Substitutions in an antibody Fv against a head-tail connector protein

The target is a head-tail connector protein from Eubacteriales.

Target sequence: MNDTKATIEKFEIDLNELKEFLNIYDNSDDTLLNSLVFAGKQYIKDYTGLTEEEMVEKKESLKIALFLIVSDLYDNRGQQSLQNKRNTMLTSILDMYCKNYLH

Starting Fv, numbered sequentially along each chain: VH: QVQLVQSGAEVKKPGSSVKVSCKASGGTFNNNIISWVRQAPGQGLEYLGWIRAIHGSTKYNEKFKGRVTITADKSTSTAYMELSSLRSEDTAVYYCARGSGGFLGMRTPLGYWGQGTMVTVSS VL: DVVMTQSPLSLPVTLGQPASISCRSSQSVPAFFGLYNLYWFQQRPGQSPRRLIYKGSNRDSGVPDRFSGSGSGTDFTLKISRVEAEDVGVYYCMQNRKGDYTFGQGTKLEIK

Folding the sequences together gives this model.
């Protein structure tokens, strides 16, 4: 239990790296951005069925997906006014990691 | 269509100040960065600073530290750049430019440009 | 400080021929997922600048496909596959480093 907790890291991103990707260079929205990261991780988990530990193993591809999700949410300020269609790049990445319950 | 319309040309004396306006239409204003770039006659482009209207957050080129003030009025979708203690070398065309935001734009700078405002500083 | 160096500074080209403009940064240009924070602008005589390329290689909407951007690290190139008369103007590269924009000095493209 304790050893597992000490050796397993969560799927975390560097907020400054995210901000540079989004071209955000002030701290006014840091709390909002952290909330959007949390929402984006949950979206990825719900879409793929992955646990956070499994997401760590897929870090580079899922980091791109997370950054794209946060970018879209940030421009809409967390509203669900996004286009109904999914970004093809985003869905292509996420579909690679979906757990299939039908096999 | 995103459009940026700037205020008209100005002639100023050394030591005075100038305030150029940039009215945005045809897109979201509050969350986008409005940047200011100038071009002296026959010269290249030079960044002055930017503002994000939703919080009033700004960043300035250190070269102009203390002389440039950038503000925004969300109710009119208008950004302003004020340059103080004018010198003859501040004679330039001053441009505003808006970033591209969102999904496919990946939040990139300087996507839409105003027509420019000529500021002439002479005695 | 970051310095952006363009070459050549003057580029006479025969109509219909290719053109190539180099942009070199004194430091690695910030990048995420192979998307460099590097941009190309065209300024036609008497006009405002117009963005052509964003994030190193992506054409803006309405930019003809004869324009392409490439490069990585410190070395970037704008290519025009076949120069047309309307391409006359000054071309600038720019990097965005932590919210600070640094432009190259410009390349004047002319028809000879």
């Amino acid at each position: 239990m304790n050893d597992t907790k000490a050796t397993i890291e969560k799927f975390e991103i560097d907020l400054n790296e995210l901000k540079e990707f989004l071209n955000i260079y002030d701290n006014s929205d840091d709390t909002l951005l952290n909330s959007l990261v949390f929402a984006g991780k949950q979206y990825i988990k719900d879409y793929t069925g992955l646990t956070e530990e499994e997401m760590v193993e897929k870090k580079e591809s899922l980091k791109i997906a997370l950054f794209l999700i946060v970018s879209d949410l940030y421009d809409n300020r967390g509203q669900q006014s996004l286009q109904n269609k999914r970004n093809t790049m985003l869905t292509s990445i996420l579909d690679m990691y979906c757990k299939n319950y039908l096999h | 269509q995103v459009q940026l319309v700037q205020s008209g040309a100005e002639v100023k004396k050394p030591g005075s100040s100038v305030k150029v306006s940039c009215k945005a239409s045809g897109g979201t204003f509050n969350n986008n960065i409005i940047s200011w770039v100038r071009q002296a006659p026959g010269q290249g482009l030079e960044y002055l600073g930017w503002i994000r209207a939703i919080h009033g957050s700004t960043k300035y080129n250190e070269k102009f530290k203390g002389r440039v003030t950038i503000t925004a009025d969300k109710s009119t979708s208008t950004a302003y750049m004020e340059l103080s203690s004018l010198r003859s070398e501040d004679t330039a065309v001053y441009y505003c430019a808006r970033g591209s935001g969102g999904f496919l734009g990946m939040r990139t700078p300087l996507g839409y440009w105003g027509q420019g405002t000529m500021v002439t500083v002479s005695s | 400080d970051v310095v952006m160096t363009q070459s050549p500074l003057s580029l006479p080209v025969t109509l219909g021929q290719p053109a190539s403009i180099s942009c070199r940064s004194s430091q690695s240009v910030p990048a995420f997922f192979g998307l460099y924070n590097l941009y190309w602008f065209q300024q036609r005589p008497g006009q405002s600048p117009r963005r052509l390329i964003y994030k190193g290689s992506n054409r803006d909407s309405g930019v003809p496909d004869r324009f392409s951007g490439s490069g990585s690290g410190t070395d970037f190139t704008l290519k025009i596959s076949r120069v047309e008369a309307e391409d006359v103007g000054v071309y600038y590269c720019m990097q965005n480093r932590k919210g600070d924009y640094t432009f190259g000095q410009g390349t004047k493209l002319e028809i000879k």

Every structure and effect on binding described here is computed rather than measured.

The first variant changes heavy-chain Ser57 to Thr in CDR-H2, where the serine rests against target Asp26 and hydrogen-bonds to it. With this substitution, the Fv is predicted to bind about equally well. Threonine keeps the packing without the hydrogen bond, suggesting that this bond contributes little. The starting design remains the template, the best design so far, on which each new variant is built and against which it is judged.

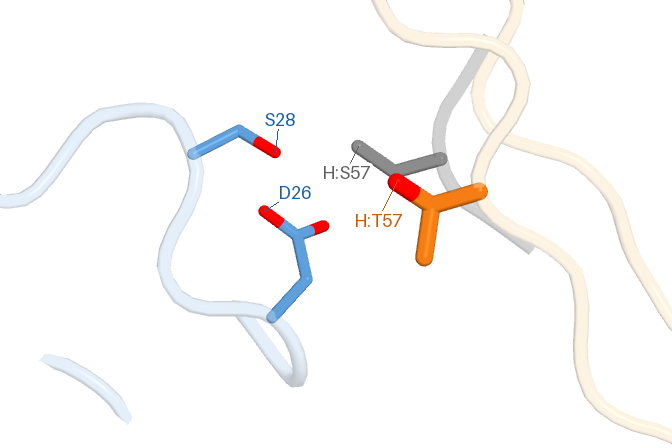
Heavy-chain Ser57 to Thr beside target Asp26 and Ser28, with the old side chain gray, the new one orange and target residues blue. These views use one predicted model apiece and draw its polar contacts as dashes; a bond that most other predictions lack is treated as absent in the text.

Heavy-chain Ile54 to Leu alters a CDR-H2 residue that only grazes target Arg77. What this does, in essence, is leave predicted binding as it was. Leucine brushes target Asp29 and Arg77, while hydrogen bonds disappear between heavy-chain Asn31 and target Arg77 and between light-chain Asn37 and target Asn23. These losses carry no evident net cost, and the template keeps isoleucine.

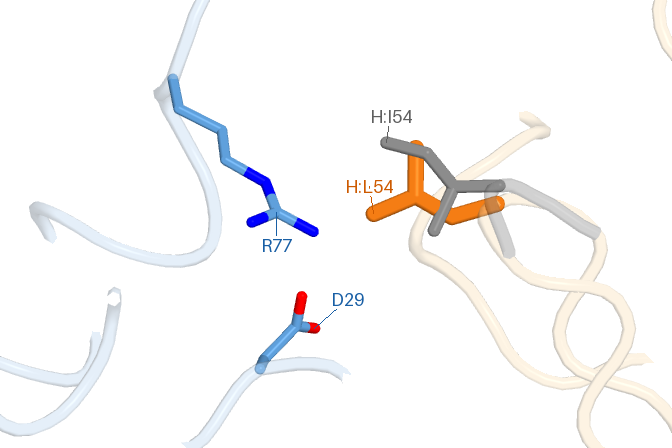
Heavy-chain Ile54 to Leu beside target Asp29 and Arg77.

In CDR-H3, heavy-chain Phe103 to Trp enlarges a ring that lies against target Asn87. The predicted shift in binding is negligible. Tryptophan finds no lasting contact, and the backbone of heavy-chain Gly102 loses its hydrogen bond to target Asp75. Neighbors may compensate: heavy-chain Leu104 gains a backbone hydrogen bond to target Asn87 and packing with Met89, and heavy-chain Met106 meets target Phe21. The substitution is not retained.

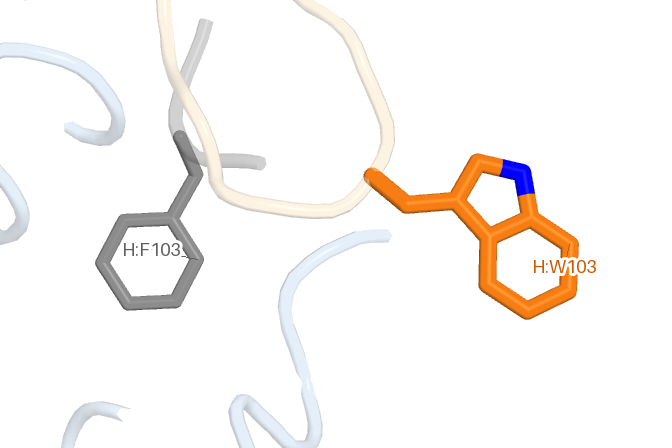
Heavy-chain Phe103 to Trp, with the old binder laid onto the new pose and no target residue near enough to draw.

Heavy-chain Ile54 to Asn puts a polar group in place of the hydrocarbon that skims target Arg77. Here the modelled affinity stays about the same, and the template stands. Asparagine touches Arg77 just as lightly, so the position seems too peripheral to distinguish among the side chains tried.

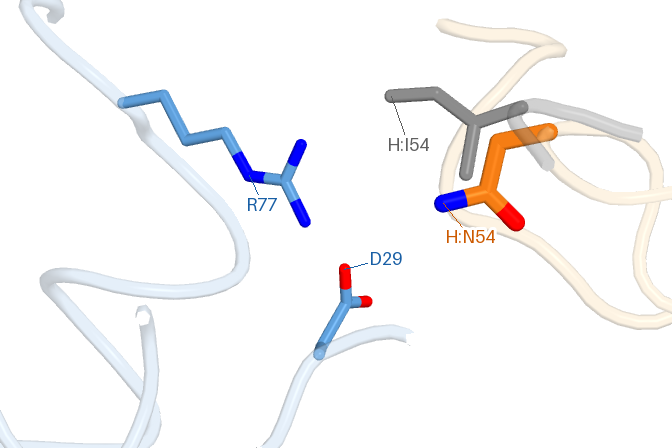
Heavy-chain Ile54 to Asn beside target Asp29 and Arg77.

Light-chain Gly99 to Met adds a side chain where CDR-L3 makes faint contact with target Tyr25. If this substitution is made, the Fv is expected to bind worse, so glycine stays. The variant cannot be placed reliably on the target. Crowding or a backbone shape that needs glycine could be responsible, but no contacts establish either.

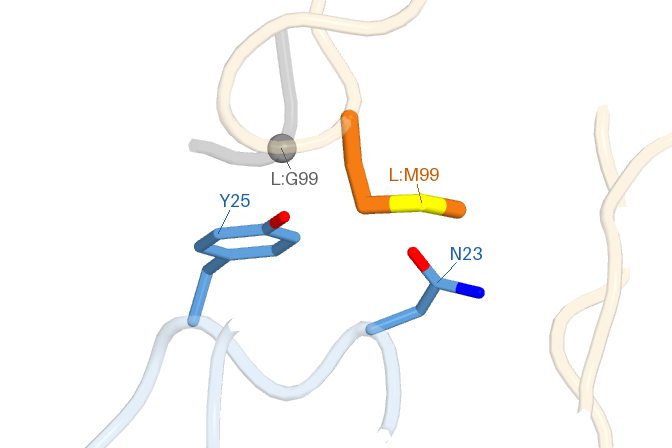
Light-chain Gly99 to Met beside target Asn23 and Tyr25.

Heavy-chain Ile33 to Asn changes a CDR-H1 residue in marginal contact with target Asn23. Its effect is to strengthen predicted binding, and this variant becomes the template. The new side chain still scarcely reaches Asn23. Heavy-chain Leu104 gains a backbone hydrogen bond to target Asn87, but target Asn23 loses its bonds to light-chain Asn37 and the heavy-chain Arg107 backbone, and light-chain Phe32 leaves target Phe21. An amide may suit these polar surroundings better, although the contacts do not explain the gain.

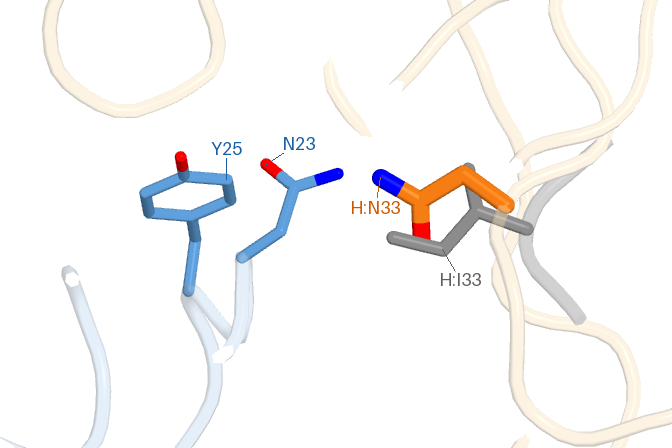
Heavy-chain Ile33 to Asn beside target Asn23 and Tyr25.

Heavy-chain Gly101 to Arg introduces a positive charge where CDR-H3 lightly touches target Asp75. In sum, computed binding moves neither up nor down appreciably. Arginine forms a salt bridge with Asp75, while the backbone bond from heavy-chain Leu104 to target Asn87 is lost. These changes may cancel, and the template is unchanged.

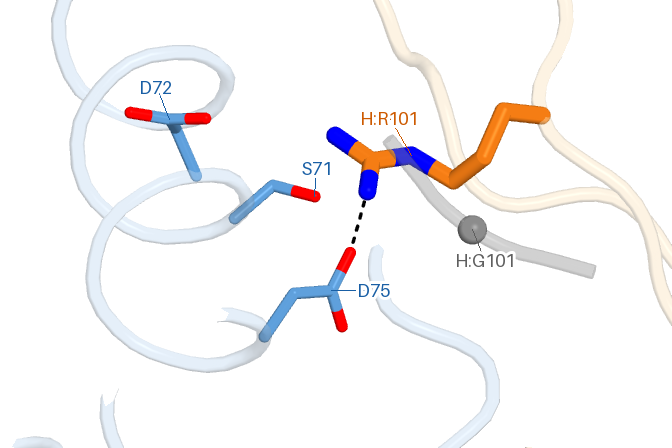
Heavy-chain Gly101 to Arg beside target Ser71, Asp72 and Asp75.

Light-chain Gly99 to Asp places a short acidic side chain at the position that grazes target Tyr25. Here predicted affinity falls sharply, and the variant is set aside. Again the modelled complex is too uncertain to interpret. The results with both methionine and aspartate suggest a need for glycine's size or flexibility, and negative charge may add a penalty near this acidic target.

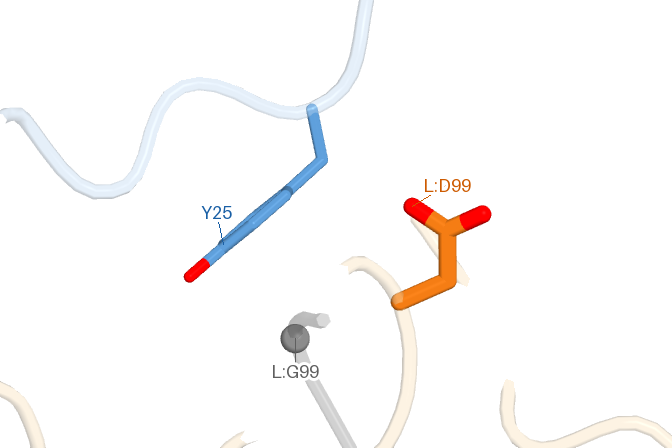
Light-chain Gly99 to Asp beside target Tyr25.

Also in CDR-L3, light-chain Asn96 to Tyr replaces an amide that hydrogen-bonds to target Asn23 and Tyr25 in the template. With tyrosine, the Fv is predicted to bind less well. The ring packs against the same residues without bonding to them. Elsewhere, heavy-chain Arg107 regains its backbone bond to target Asn23 and light-chain Phe32 returns to target Phe21, while heavy-chain Asn31 loses packing with target Tyr74. Bulk appears to be a poor replacement for directed hydrogen bonds here, and asparagine stays.

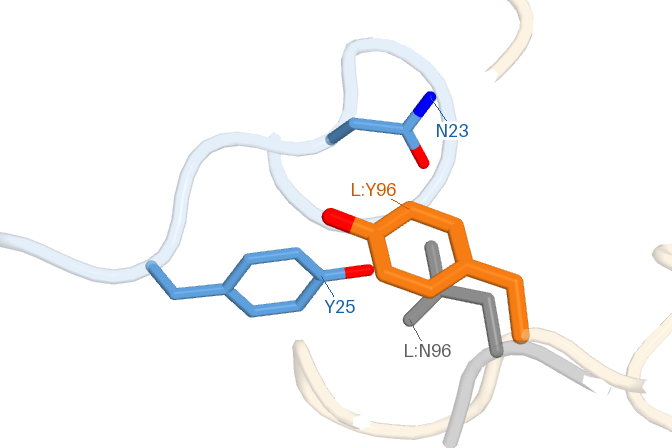
Light-chain Asn96 to Tyr beside target Asn23 and Tyr25.

Light-chain Phe32 to Pro removes a CDR-L1 aromatic ring lying against Glu17 and Glu20 on a target helix. What this does is improve predicted binding, and the variant becomes the template. Proline keeps those contacts and also reaches target Phe21. Heavy-chain Arg52 gains packing with target Ile24, while heavy-chain Leu104 loses its backbone bond to target Asn87. The compact ring may fit the helix better or stiffen the binder's loop.

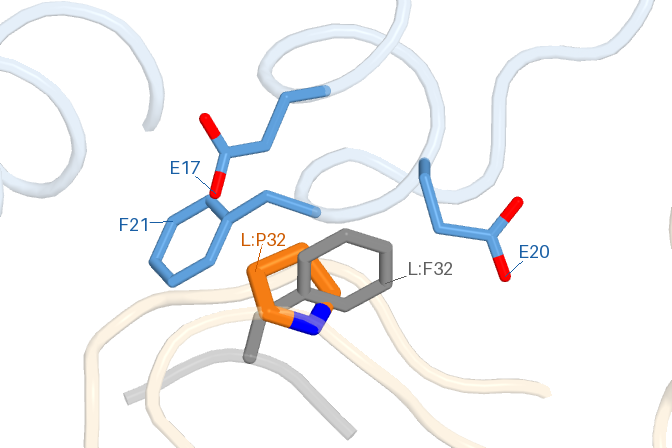
Light-chain Phe32 to Pro beside target Glu17, Glu20 and Phe21.

Heavy-chain Arg107 to Ile replaces a CDR-H3 residue that forms a salt bridge with target Asp75, hydrogen-bonds to the Leu22 backbone and lies against Leu22 and Tyr74. The direction of predicted binding is downward. Isoleucine merely rests against Asp75, and heavy-chain Arg52 loses contact with target Ile24. Arginine's combination of reach, charge and hydrogen bonding probably matters, and the template keeps it.

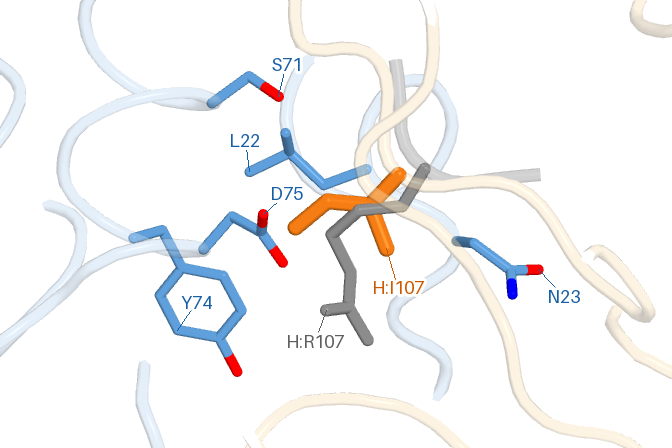
Heavy-chain Arg107 to Ile beside target Leu22, Tyr74 and Asp75.

Heavy-chain Gly101 to Arg now recurs in the template carrying light-chain Pro32, where the glycine has no persistent target contact. Here the substitution raises modelled affinity and is carried forward. Arginine forms salt bridges with both Asp72 and Asp75 on a target helix, and nothing is lost elsewhere. The added bridge to Asp72, with no heavy-chain Leu104 bond left to forfeit, may explain why the same substitution fares differently in this background.

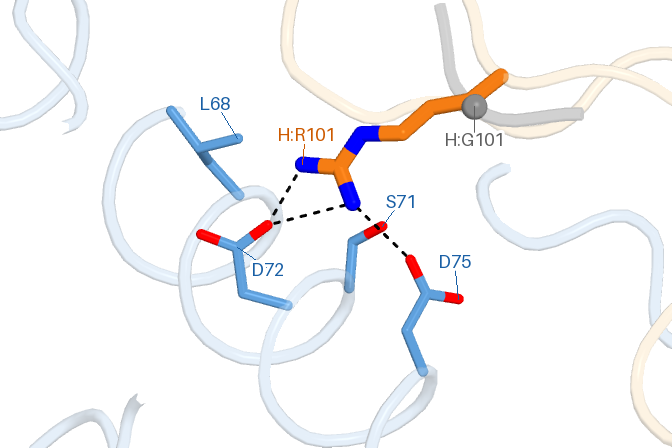
Heavy-chain Gly101 to Arg beside target Leu68, Ser71, Asp72 and Asp75.

Heavy-chain Met106 to Phe exchanges a flexible CDR-H3 side chain that sits against target Phe21 in the template. If the ring is introduced, binding is predicted to weaken, so methionine stays. Phenylalanine still meets Phe21, but the backbone of heavy-chain Gly105 loses its hydrogen bond to target Ser71. The more rigid side chain may displace the adjoining backbone.

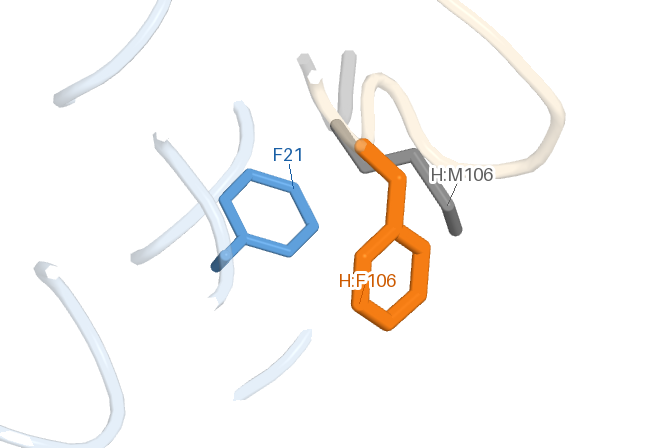
Heavy-chain Met106 to Phe beside target Phe21.

Light-chain Phe33 to Glu replaces a CDR-L1 ring nestled among target Phe21, Lys63, Ile64 and Phe67. Its effect is to reduce predicted binding. Glutamate retains only the Phe21 contact, and a carboxylate probably suits this largely nonpolar patch poorly despite the lysine. Other contacts rearrange, with light-chain Pro32 gaining target Phe21, for example, while heavy-chain Leu104 leaves target Ile64 and light-chain Asn96 loses its bond to target Tyr25. The template keeps phenylalanine.

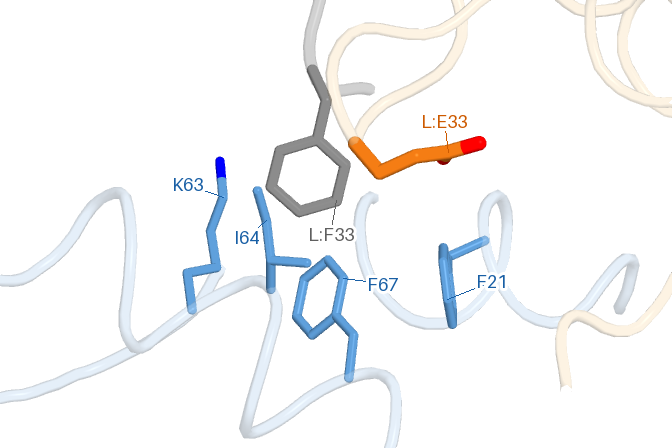
Light-chain Phe33 to Glu beside target Phe21, Lys63, Ile64 and Phe67.

Light-chain Tyr101 to Ile shortens a CDR-L3 side chain that just reaches target Asn23. On balance, predicted binding holds level. Isoleucine makes no consistent target contact, suggesting that tyrosine's light touch adds little, and the template is unchanged.

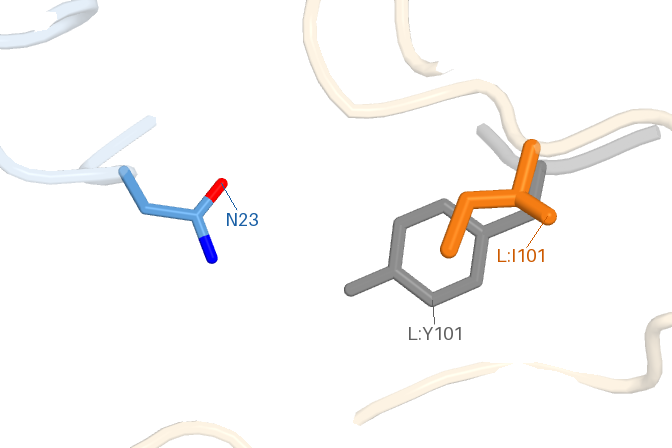
Light-chain Tyr101 to Ile beside target Asn23.

The best design of the series combines heavy-chain Ile33 to Asn, light-chain Phe32 to Pro and heavy-chain Gly101 to Arg. It is predicted to bind far better than the starting design, with moderate confidence in the modelled interface.

Final Fv: VH: QVQLVQSGAEVKKPGSSVKVSCKASGGTFNNNNISWVRQAPGQGLEYLGWIRAIHGSTKYNEKFKGRVTITADKSTSTAYMELSSLRSEDTAVYYCARGSRGFLGMRTPLGYWGQGTMVTVSS VL: DVVMTQSPLSLPVTLGQPASISCRSSQSVPAPFGLYNLYWFQQRPGQSPRRLIYKGSNRDSGVPDRFSGSGSGTDFTLKISRVEAEDVGVYYCMQNRKGDYTFGQGTKLEIK

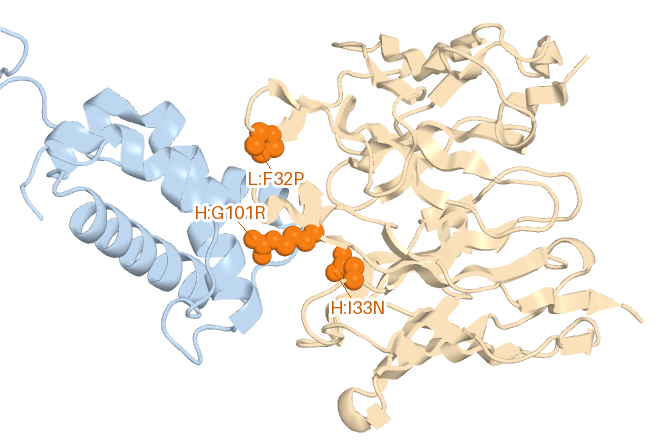
The whole final complex, with the target pale blue, the binder pale orange and side chains that differ from the start as orange spheres.

The predictions favor a binder that meets target Asp72 and Asp75 with long, positively charged side chains, supplied by heavy-chain Arg101 and Arg107, although the benefit of Arg101 depends on its background. They favor an aromatic ring at light-chain position 33 against target Phe21, Ile64 and Phe67, with compact light-chain Pro32 and flexible heavy-chain Met106 nearby. At the target loop bearing Asn23 and Tyr25, they favor small residues: a hydrogen-bonding asparagine at light-chain position 96, glycine at light-chain position 99 and, for less clear reasons, asparagine at heavy-chain position 33.

The predictions disfavor an acid in the nonpolar patch, a short hydrophobic replacement for heavy-chain Arg107, aromatic rings at light-chain position 96 or heavy-chain position 106, and either side chain tried at light-chain position 99, especially aspartate. Heavy-chain positions 54, 57 and 103 and light-chain position 101 tolerate the substitutions tried, with no predicted gain.